Reshaping an antibody against a putative Se/S carrier protein

The target was a putative Se/S carrier protein-like domain-containing protein from Eubacteriales, possibly a single domain of it. The binding site lay along its C-terminal strand, with neighbouring strands and loops and a stretch of helix.

Target sequence: MDCLGIMESGNYVYKLCSILEKKGYVFEVVSVPCHIAKSGCGYCLKFPEEYMDLVVNEAYVNKMPILEIYQVKPGFKKNKYTLIK

The starting binder was an antibody Fv: VH: QVQLQESGPGLVKPSETLSLTCTVSGGSISGYISSWIRQPPGKGLEWIGYILDSGTANYNPSLKSRVTISVDTAKNQFSLNLNSVTAADTAVYYCARGDTAESPSGVEVLVMGVWGQGTPVTVSS VL: DIVMTQSPLSLPVTPGEPASMSCRSSQSLLHSIVGNLLDWYLQKPGQSPQLLIYLASTRFSGVSDRFSGSGSGTNFTLKISRVEAEDVGVYYCMQALEYPRTFGPGTKVDIK

Predicted structure:
């Protein structure tokens, strides 16, 4: 199951993505879906749920904390999002 | 109808490890969030942590150095280990299964919708 | 950690009459996407907690419509429209905005 990690800024998302890539983890930067977008367009990190501890810990030690985490459940016509943090 | 039942020793000696298991019947833990909560005698509720199917766990910072939660989806069980216990760890321990509940926006939230009956644990010499 | 407080701590009630209790949080529980992340639980004597209300005002499945929740931000209210004997117990609010989840101290509801 995929997760979306919301960060304070798109710059943090790209920086965290780069840090994780240097450690051998290739994750995707995606646009924040409209359902969970707070105040405009932005980017978030998409990662498999089994990597949540890795992503959260790397963000924390680099002073770029993940603010929110959503699970993505694929649906027939649209995705379903669950706020899990 | 989903039911949760805590099991484990009711008496644990100080400095030892408290080990509890929650068994789920009438439903599955797969695709749900599994949580532990405790209540000291005559006091309120304290959230201990949760675990996801993936094995990803989140712990109360007050207990994080001593607590481990694990899940066995094949046995429909999840467990709590609390190391180095003291009298302050005496409590009724509850397990709970998280459900998703819909918000007005259509985005879901987590709720602790099903609880076990609780198991009392005393830490005493 | 978000500190939750409740008042009154003890609430004597008369069957058939309404009852009301309050919950307050040390910071806003309003989430811009999902609403107010405040849940209410009832712990009847000798029983485990049971969920009554989530998102401040939405009744959980199977919960009587005698229970209603309201409020926003830092102030929340649980009401019972007509108290019944089975409503006796301790009512806890819990914030679901961040981890660790934290509970209020409870409002103990007893029959007069």
């Amino acid at each position: 199951m995929d997760c979306l990690g919301i960060m304070e800024s798109g710059n943090y998302v790209y920086k965290l993505c780069s840090i994780l890539e240097k450690k051998g983890y290739v994750f995707e930067v995606v646009s924040v879906p409209c359902h969970i977008a707070k105040s405009g367009c932005g980017y978030c990190l998409k990662f498999p749920e089994e990597y949540m501890d890795l992503v959260v810990n790397e963000a924390y030690v680099n002073k770029m904390p993940i603010l929110e985490i959503y699970q993505v459940k694929p649906g027939f016509k649209k995705n379903k999002y669950t706020l899990i943090k | 109808q989903v039911q949760l039942q805590e099991s484990g020793p009711g008496l644990v000696k100080p400095s030892e490890t408290l080990s509890l298991t929650c068994t789920v019947s009438g439903g599955s833990i797969s695709g749900y969030i599994s949580s532990w909560i405790r209540q000291p005698p005559g006091k309120g509720l304290e959230w201990i942590g949760y675990i996801l199917d993936s094995g990803t766990a989140n712990y109360n910072p007050s207990l994080k150095s001593r607590v481990t939660i694990s899940v066995d989806t094949a046995k429909n069980q999840f467990s709590l280990n609390l190391n180095s216990v003291t009298a302050a760890d005496t409590a009724v321990y509850y397990c709970a299964r998280g459900d998703t509940a819909e918000s007005p926006s259509g985005v879901e939230v987590l709720v602790m919708g099903v609880w076990g009956q609780g198991t009392p644990v005393t830490v005493s010499s | 950690d978000i500190v939750m407080t409740q008042s009154p701590l003890s609430l004597p009630v008369t069957p058939g009459e309404p009852a009301s209790m309050s919950c307050r949080s040390s910071q806003s529980l309003l989430h811009s996407i999902v609403g107010n992340l405040l849940d209410w639980y009832l712990q009847k004597p000798g029983q485990s907690p049971q969920l009554l209300i989530y998102l401040a005002s939405t009744r959980f499945s199977g919960v009587s419509d005698r229970f209603s929740g309201s409020g926003s931000g830092t102030n929340f209210t649980l009401k019972i429209s007509r108290v019944e004997a089975e409503d006796v117990g301790v009512y806890y609010c819990m914030q679901a905005l961040e981890y660790p989840r934290t509970f209020g101290p409870g409002t103990k509801v007893d029959i007069k």

Numbering runs sequentially along each chain, without antibody-specific conventions. All structures and binding outcomes here were computed, and none was measured.

At the start, heavy-chain CDR-H3 ran alongside target K80 to I84, CDR-H2 faced target E49, E50 and M52, and the light chain reached target I36, E68 and L83 to K85. A script chose the substitutions, and each variant was built on and compared with the current lead.

Heavy-chain Y50W + S54R with light-chain H31W + Y99V pushed predicted binding sharply downward. Heavy-chain S54 had hydrogen-bonded to target E49, light-chain H31 to target E68, and light-chain Y99 to the target's I84 backbone. The variant could not be placed reliably on the target, leaving no new contacts to interpret.

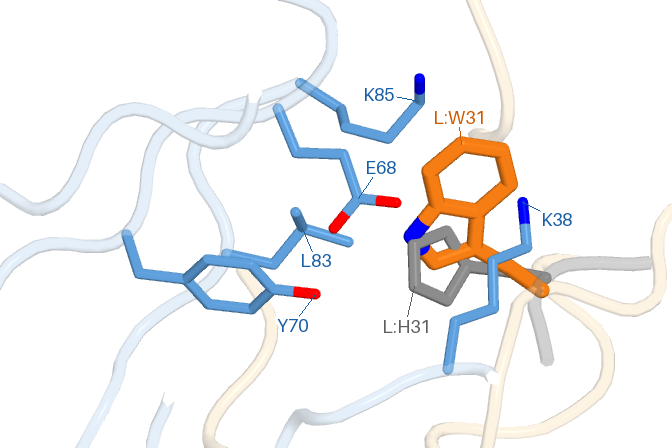
Light-chain H31W near target E68, Y70 and L83, with the old side chain gray, the new one orange and target residues blue. Throughout, dashed lines are the polar contacts of just the one model drawn; some don't hold up in repeat predictions, and the text doesn't count them.

The computed verdict on heavy-chain L52F + T56V with light-chain Y99M was improved binding. The larger heavy-chain F52 reached beyond target E49 to M52 and I84, both good partners for a nonpolar ring. Heavy-chain V56 traded a hydrogen bond to the target's E49 backbone for packing against E50. Light-chain M99 lost tyrosine's hydrogen bond, but heavy-chain Y50 and light-chain R101 gained bonds to the target's K85 backbone. This became the current lead.

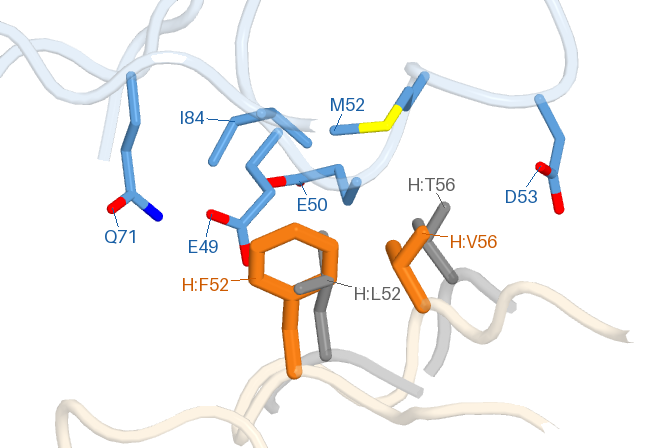
Heavy-chain T56V + L52F beside target E49, E50, M52 and I84.

The predicted effect of heavy-chain F52L + V56T with light-chain A96S was roughly neutral. The heavy-chain reversions gave up the extra packing and restored the bond to the target's E49 backbone, while light-chain 96 only grazed target K85 either way. The two CDR-H2 arrangements may be comparable, so the earlier gain cannot simply be credited to packing. The lead stayed.

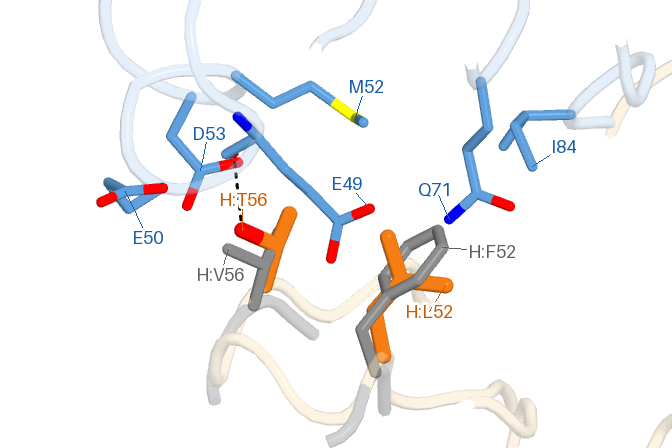
Heavy-chain V56T + F52L beside target E49, E50, M52 and I84.

After heavy-chain D53E + A57Y + S105D, the binder was expected to bind far more loosely. Heavy-chain D53 had sat near the like-charged target E49, and the other two positions had brushed target D53 and H35. None of the replacements held a steady contact. Heavy-chain Y50 and light-chain L97 also lost their bonds to the target's K85 backbone, suggesting an indirect disturbance.

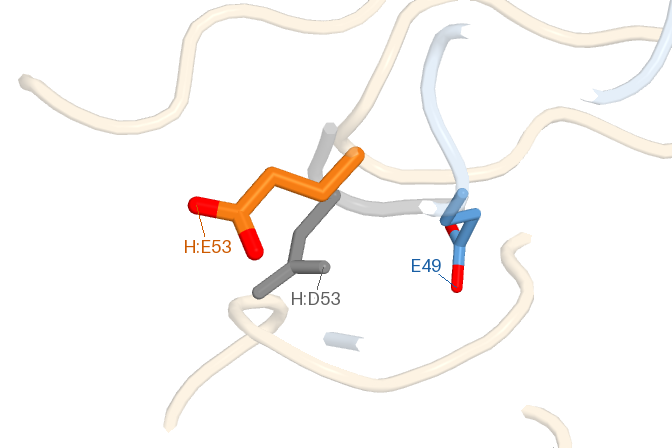
Heavy-chain D53E near target E49.

For heavy-chain G106Y with light-chain S32T + L97R, the predicted direction was steeply downward. Heavy-chain 106 lost its backbone hydrogen bond to target K80, and light-chain 97 lost its own to target K85. Light-chain 32 still only skimmed target K38. The CDR-H3 salt bridges to target K80 and K73 also vanished, perhaps because that loop relied on glycine's small size and flexibility.

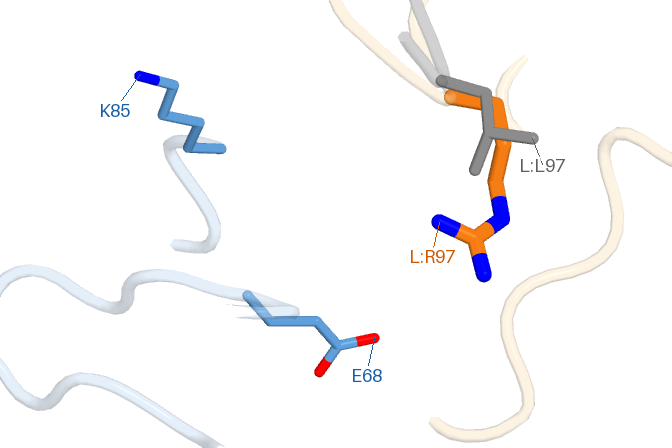
Light-chain L97R near target E68 and K85.

With heavy-chain V56T + T100S and light-chain R101E, the modelled binder appeared to bind less tightly. Heavy-chain T56 regained its bond to the target's E49 backbone, and heavy-chain S100 gained one to target K73. However, light-chain E101 lost arginine's bond to the target's K85 backbone, and light-chain L97 let go of K85 too. The charge reversal was a plausible culprit, since an acid would suit the target's terminal carboxylate poorly.

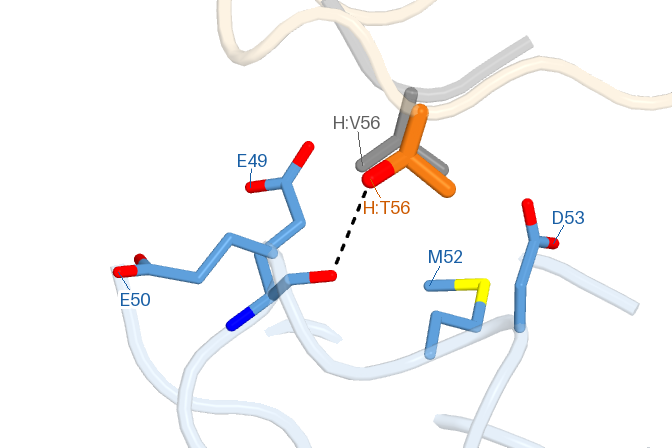
Heavy-chain V56T beside target E49, E50 and M52.

Heavy-chain S34W with light-chain T58S + L97A moved predicted binding upward. Neither heavy-chain 34 nor light-chain 58 touched the target steadily, before or after. Light-chain A97 kept the backbone bond to target K85, which evidently did not need leucine. Heavy-chain V107 gained packing against target I36, but the contacts explained little of the improvement. All three substitutions entered the current lead.

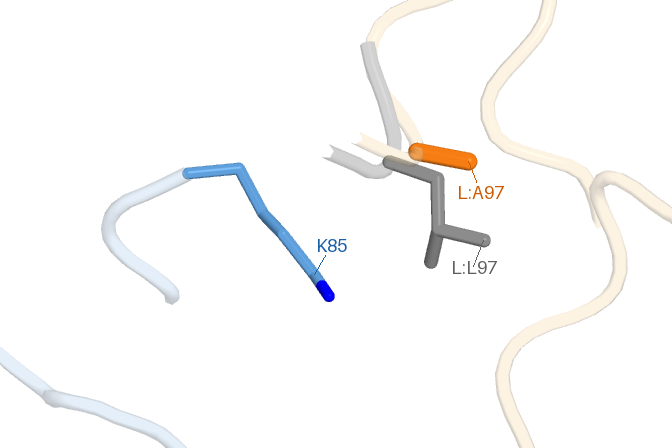
Light-chain L97A beside target K85.

The computed verdict on heavy-chain A57T + G98Y + S103A was essentially unchanged binding. None of these positions had held a steady contact, and afterward only heavy-chain T57 brushed target D53. Light-chain M99 gained packing on target K85, while heavy-chain V56 lost it on target E50. The substitutions were not kept.

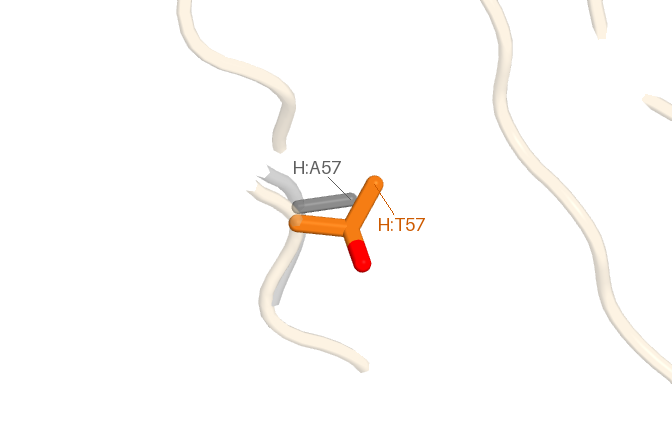
Heavy-chain A57T, with no target residue close enough to draw.

The predicted effect of heavy-chain D53P + G98Y + A101P with light-chain M99Y was favorable. The restored tyrosine again bonded to the target's I84 backbone and packed on K85, though heavy-chain Y50 lost its hold there. Heavy-chain P53 removed a negative charge from beside target E49. Heavy-chain 98 and 101 still made no steady contact, but neighbouring T100 gained a hydrogen bond to target K73 and packing on T82. Proline may have stiffened the loop usefully, although no substitution was isolated. This became the current lead.

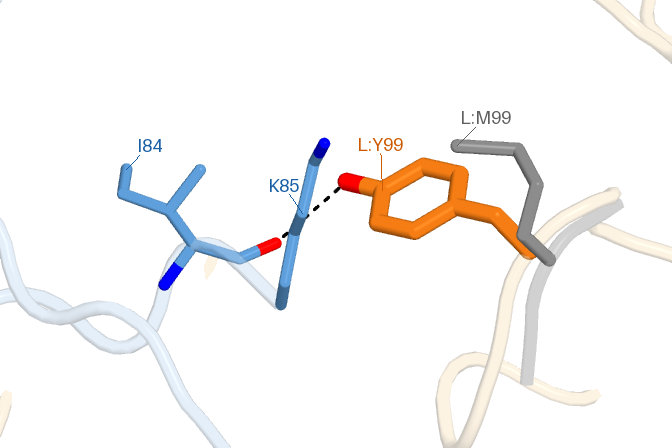
Light-chain M99Y beside target I84 and K85.

After heavy-chain Y50Q with light-chain H31I + L37G, the binder was predicted to bind more loosely. Light-chain I31 still packed on target L83 but, lacking a polar group, could not keep histidine's hydrogen bond to target E68. Light-chain G37 lost a faint touch on target L83, and heavy-chain Q50 grazed only target I84. New contacts from heavy-chain S54 apparently did not compensate.

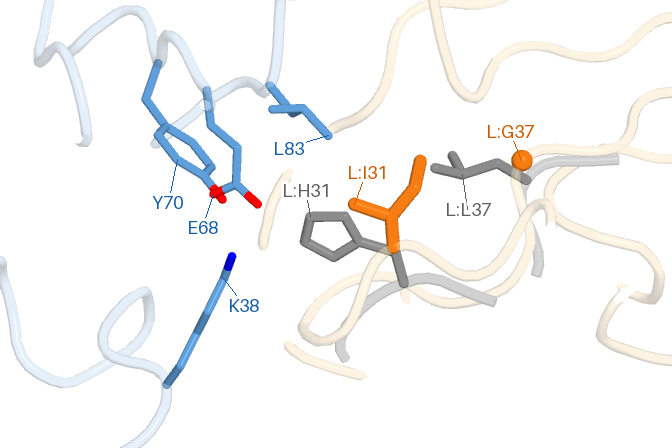
Light-chain H31I + L37G near target E68, Y70 and L83.

For heavy-chain A57V + E108M + L110E with light-chain L37N, the computed direction was strongly downward. Heavy-chain M108 preserved backbone pairing with target Y81 and L83 but lost the salt bridge to K73 and the hydrogen bond to T82. Heavy-chain E110 lost packing on target T82 and put a charge against nonpolar I84, probably a poor match. The other two substitutions removed only glancing contacts.

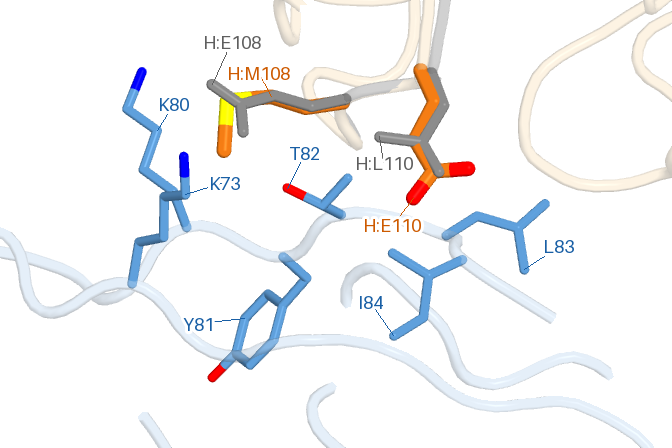
Heavy-chain E108M + L110E near target K73 and K80 to I84.

With heavy-chain E108L and light-chain H31M + Y99F, the binder appeared in the prediction to hold the target less tightly. Each substitution removed a polar group. Heavy-chain 108 lost its side-chain bonds to target K73 and T82, light-chain 31 its bond to target E68, and light-chain 99 its bond to the target's I84 backbone. Much of the packing survived, suggesting that nonpolar bulk could not replace these interactions.

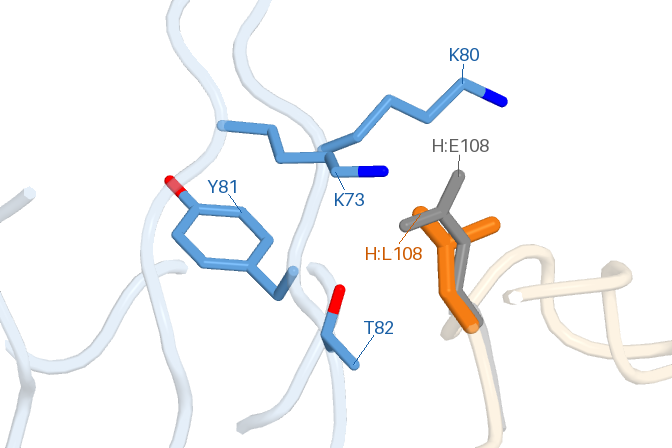
Heavy-chain E108L near target K73, Y81 and T82.

Heavy-chain Y50F + F52R with light-chain L37P + Y99N drove predicted binding far downward. Heavy-chain R52 formed a salt bridge with target E49 but gave up packing on I84. Light-chain N99, much shorter than tyrosine, lost target I84 and K85 altogether. The other two positions lost only faint contacts. The new charge pair apparently could not offset a weaker grip on the strand's end.

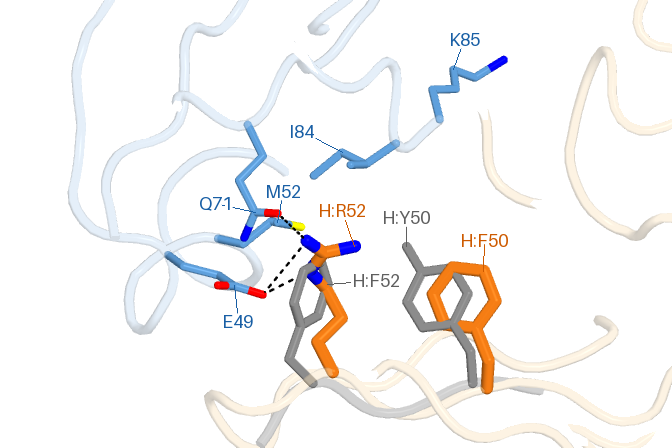
Heavy-chain F52R + Y50F near target E49, M52, I84 and K85.

The computed verdict on heavy-chain Y50L + G106E + L110V with light-chain S32A was greatly reduced binding. Heavy-chain E106 gained a hydrogen bond to target H35 and a salt bridge to K78, but lost the backbone bond to K80. The shorter heavy-chain V110 merely skimmed target T82 and I84, and heavy-chain L50 lost contact. Light-chain A32 did pack on target K38, yet the fit along the strand seemed to matter more.

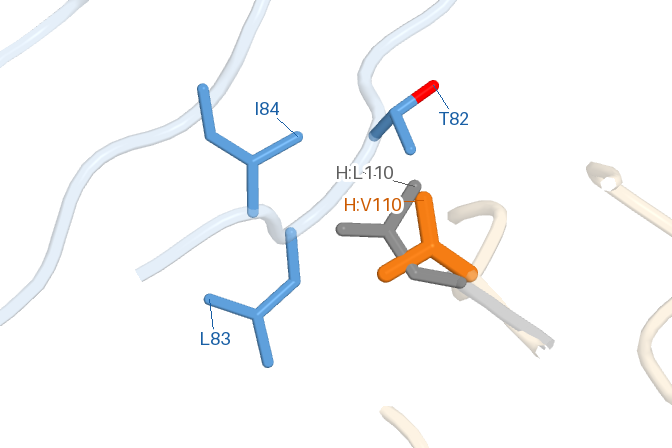
Heavy-chain L110V beside target T82, L83 and I84.

The predicted effect of heavy-chain S30R + A57T + S103A was about neutral. Heavy-chain 30 and 103 had no steady target contact in either form, and heavy-chain 57 continued to graze target D53. With the interface undisturbed, little change made sense, and the lead stayed.

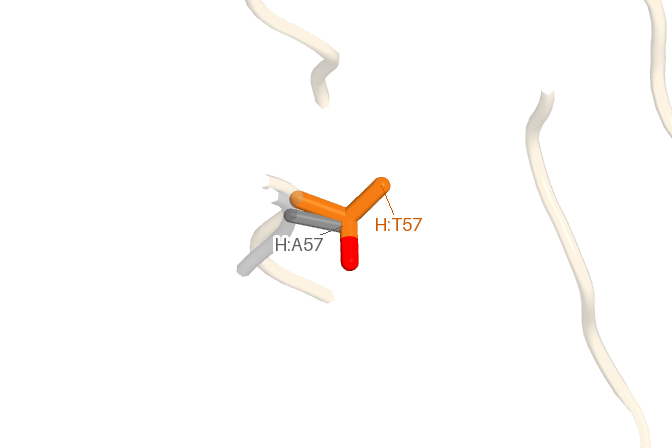
Heavy-chain A57T, shown without target residues because none lies near enough.

After heavy-chain E108D with light-chain H31W + Y99H, the binder was expected to bind much more weakly. Aspartate kept the charge and backbone pairing, but the shorter side chain bridged to target K80 instead of K73 and lost the bond to T82. Light-chain W31 packed on target E68 without hydrogen bonding and lost L83. Light-chain H99 only brushed target I84 and K85. Reach appeared to count alongside chemistry.

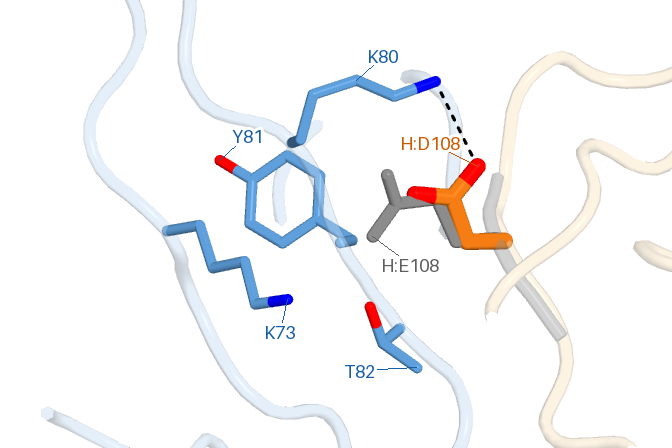
Heavy-chain E108D near target K73, K80 and T82.

For heavy-chain Y50I + N58E + E102D + G106D, the predicted direction was downward. Heavy-chain E58 gained a salt bridge with target K85, while heavy-chain I50 lost its light contacts. The shortened heavy-chain D102 no longer bridged to target K80, and heavy-chain D106 lost the backbone bond to that same lysine. Releasing K80 plausibly outweighed the new charge pair.

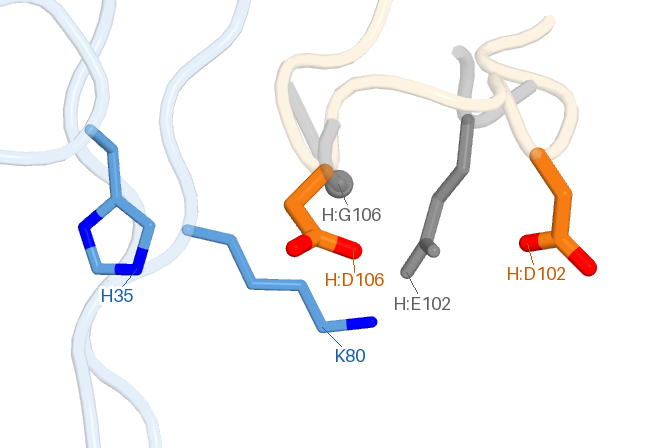
Heavy-chain G106D + E102D near target H35 and K80.

The best design overall carried heavy-chain S34W + L52F + D53P + T56V + G98Y + A101P and light-chain T58S + L97A, with light-chain 99 back at tyrosine. It had a confidently modelled interface and was predicted to bind far better than the starting antibody.

Final sequence: VH: QVQLQESGPGLVKPSETLSLTCTVSGGSISGYIWSWIRQPPGKGLEWIGYIFPSGVANYNPSLKSRVTISVDTAKNQFSLNLNSVTAADTAVYYCARYDTPESPSGVEVLVMGVWGQGTPVTVSS VL: DIVMTQSPLSLPVTPGEPASMSCRSSQSLLHSIVGNLLDWYLQKPGQSPQLLIYLASSRFSGVSDRFSGSGSGTNFTLKISRVEAEDVGVYYCMQAAEYPRTFGPGTKVDIK

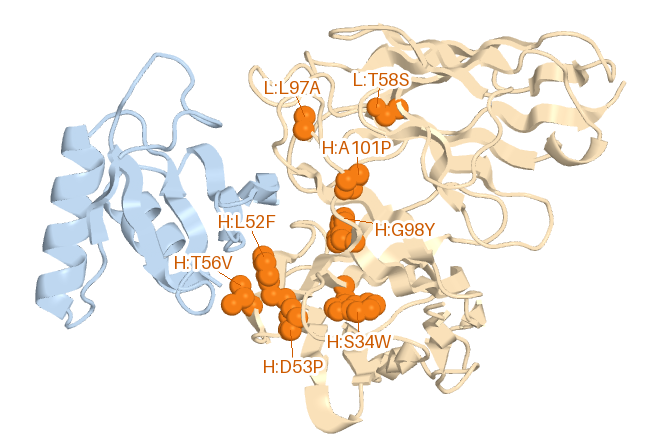
The final complex, with the target pale blue, the binder pale orange and side chains that differ from the start as orange spheres.

Because substitutions came in groups, the lessons for single positions remain inferences. Above all, the predictions favored a close CDR-H3 fit along target K80 to I84. That meant glutamate at heavy-chain 108, pairing with the strand's backbone while reaching target K73 and T82, with heavy-chain T100 supporting both contacts. It also meant glutamate at heavy-chain 102 and glycine at 106 to hold target K80, and leucine at heavy-chain 110 to cover target T82 and I84.

Around that core, the predictions favored histidine at light-chain 31 for target E68 and L83, and tyrosine at light-chain 99 for target I84 and K85, though methionine was tolerated there. Heavy-chain S54 supplied a hydrogen bond to target E49. Heavy-chain F52 and V56 suited the surface around target M52, although leucine and threonine did about as well.

The changes to avoid were shortening or neutralizing those CDR-H3 glutamates, adding a side chain at heavy-chain 106, shrinking or charging heavy-chain 110, and replacing light-chain H31. Every variant that replaced heavy-chain Y50 or light-chain L37 also fared worse, despite their light contacts. New salt bridges at the edges did not rescue predicted binding when the hold on the terminal strand weakened.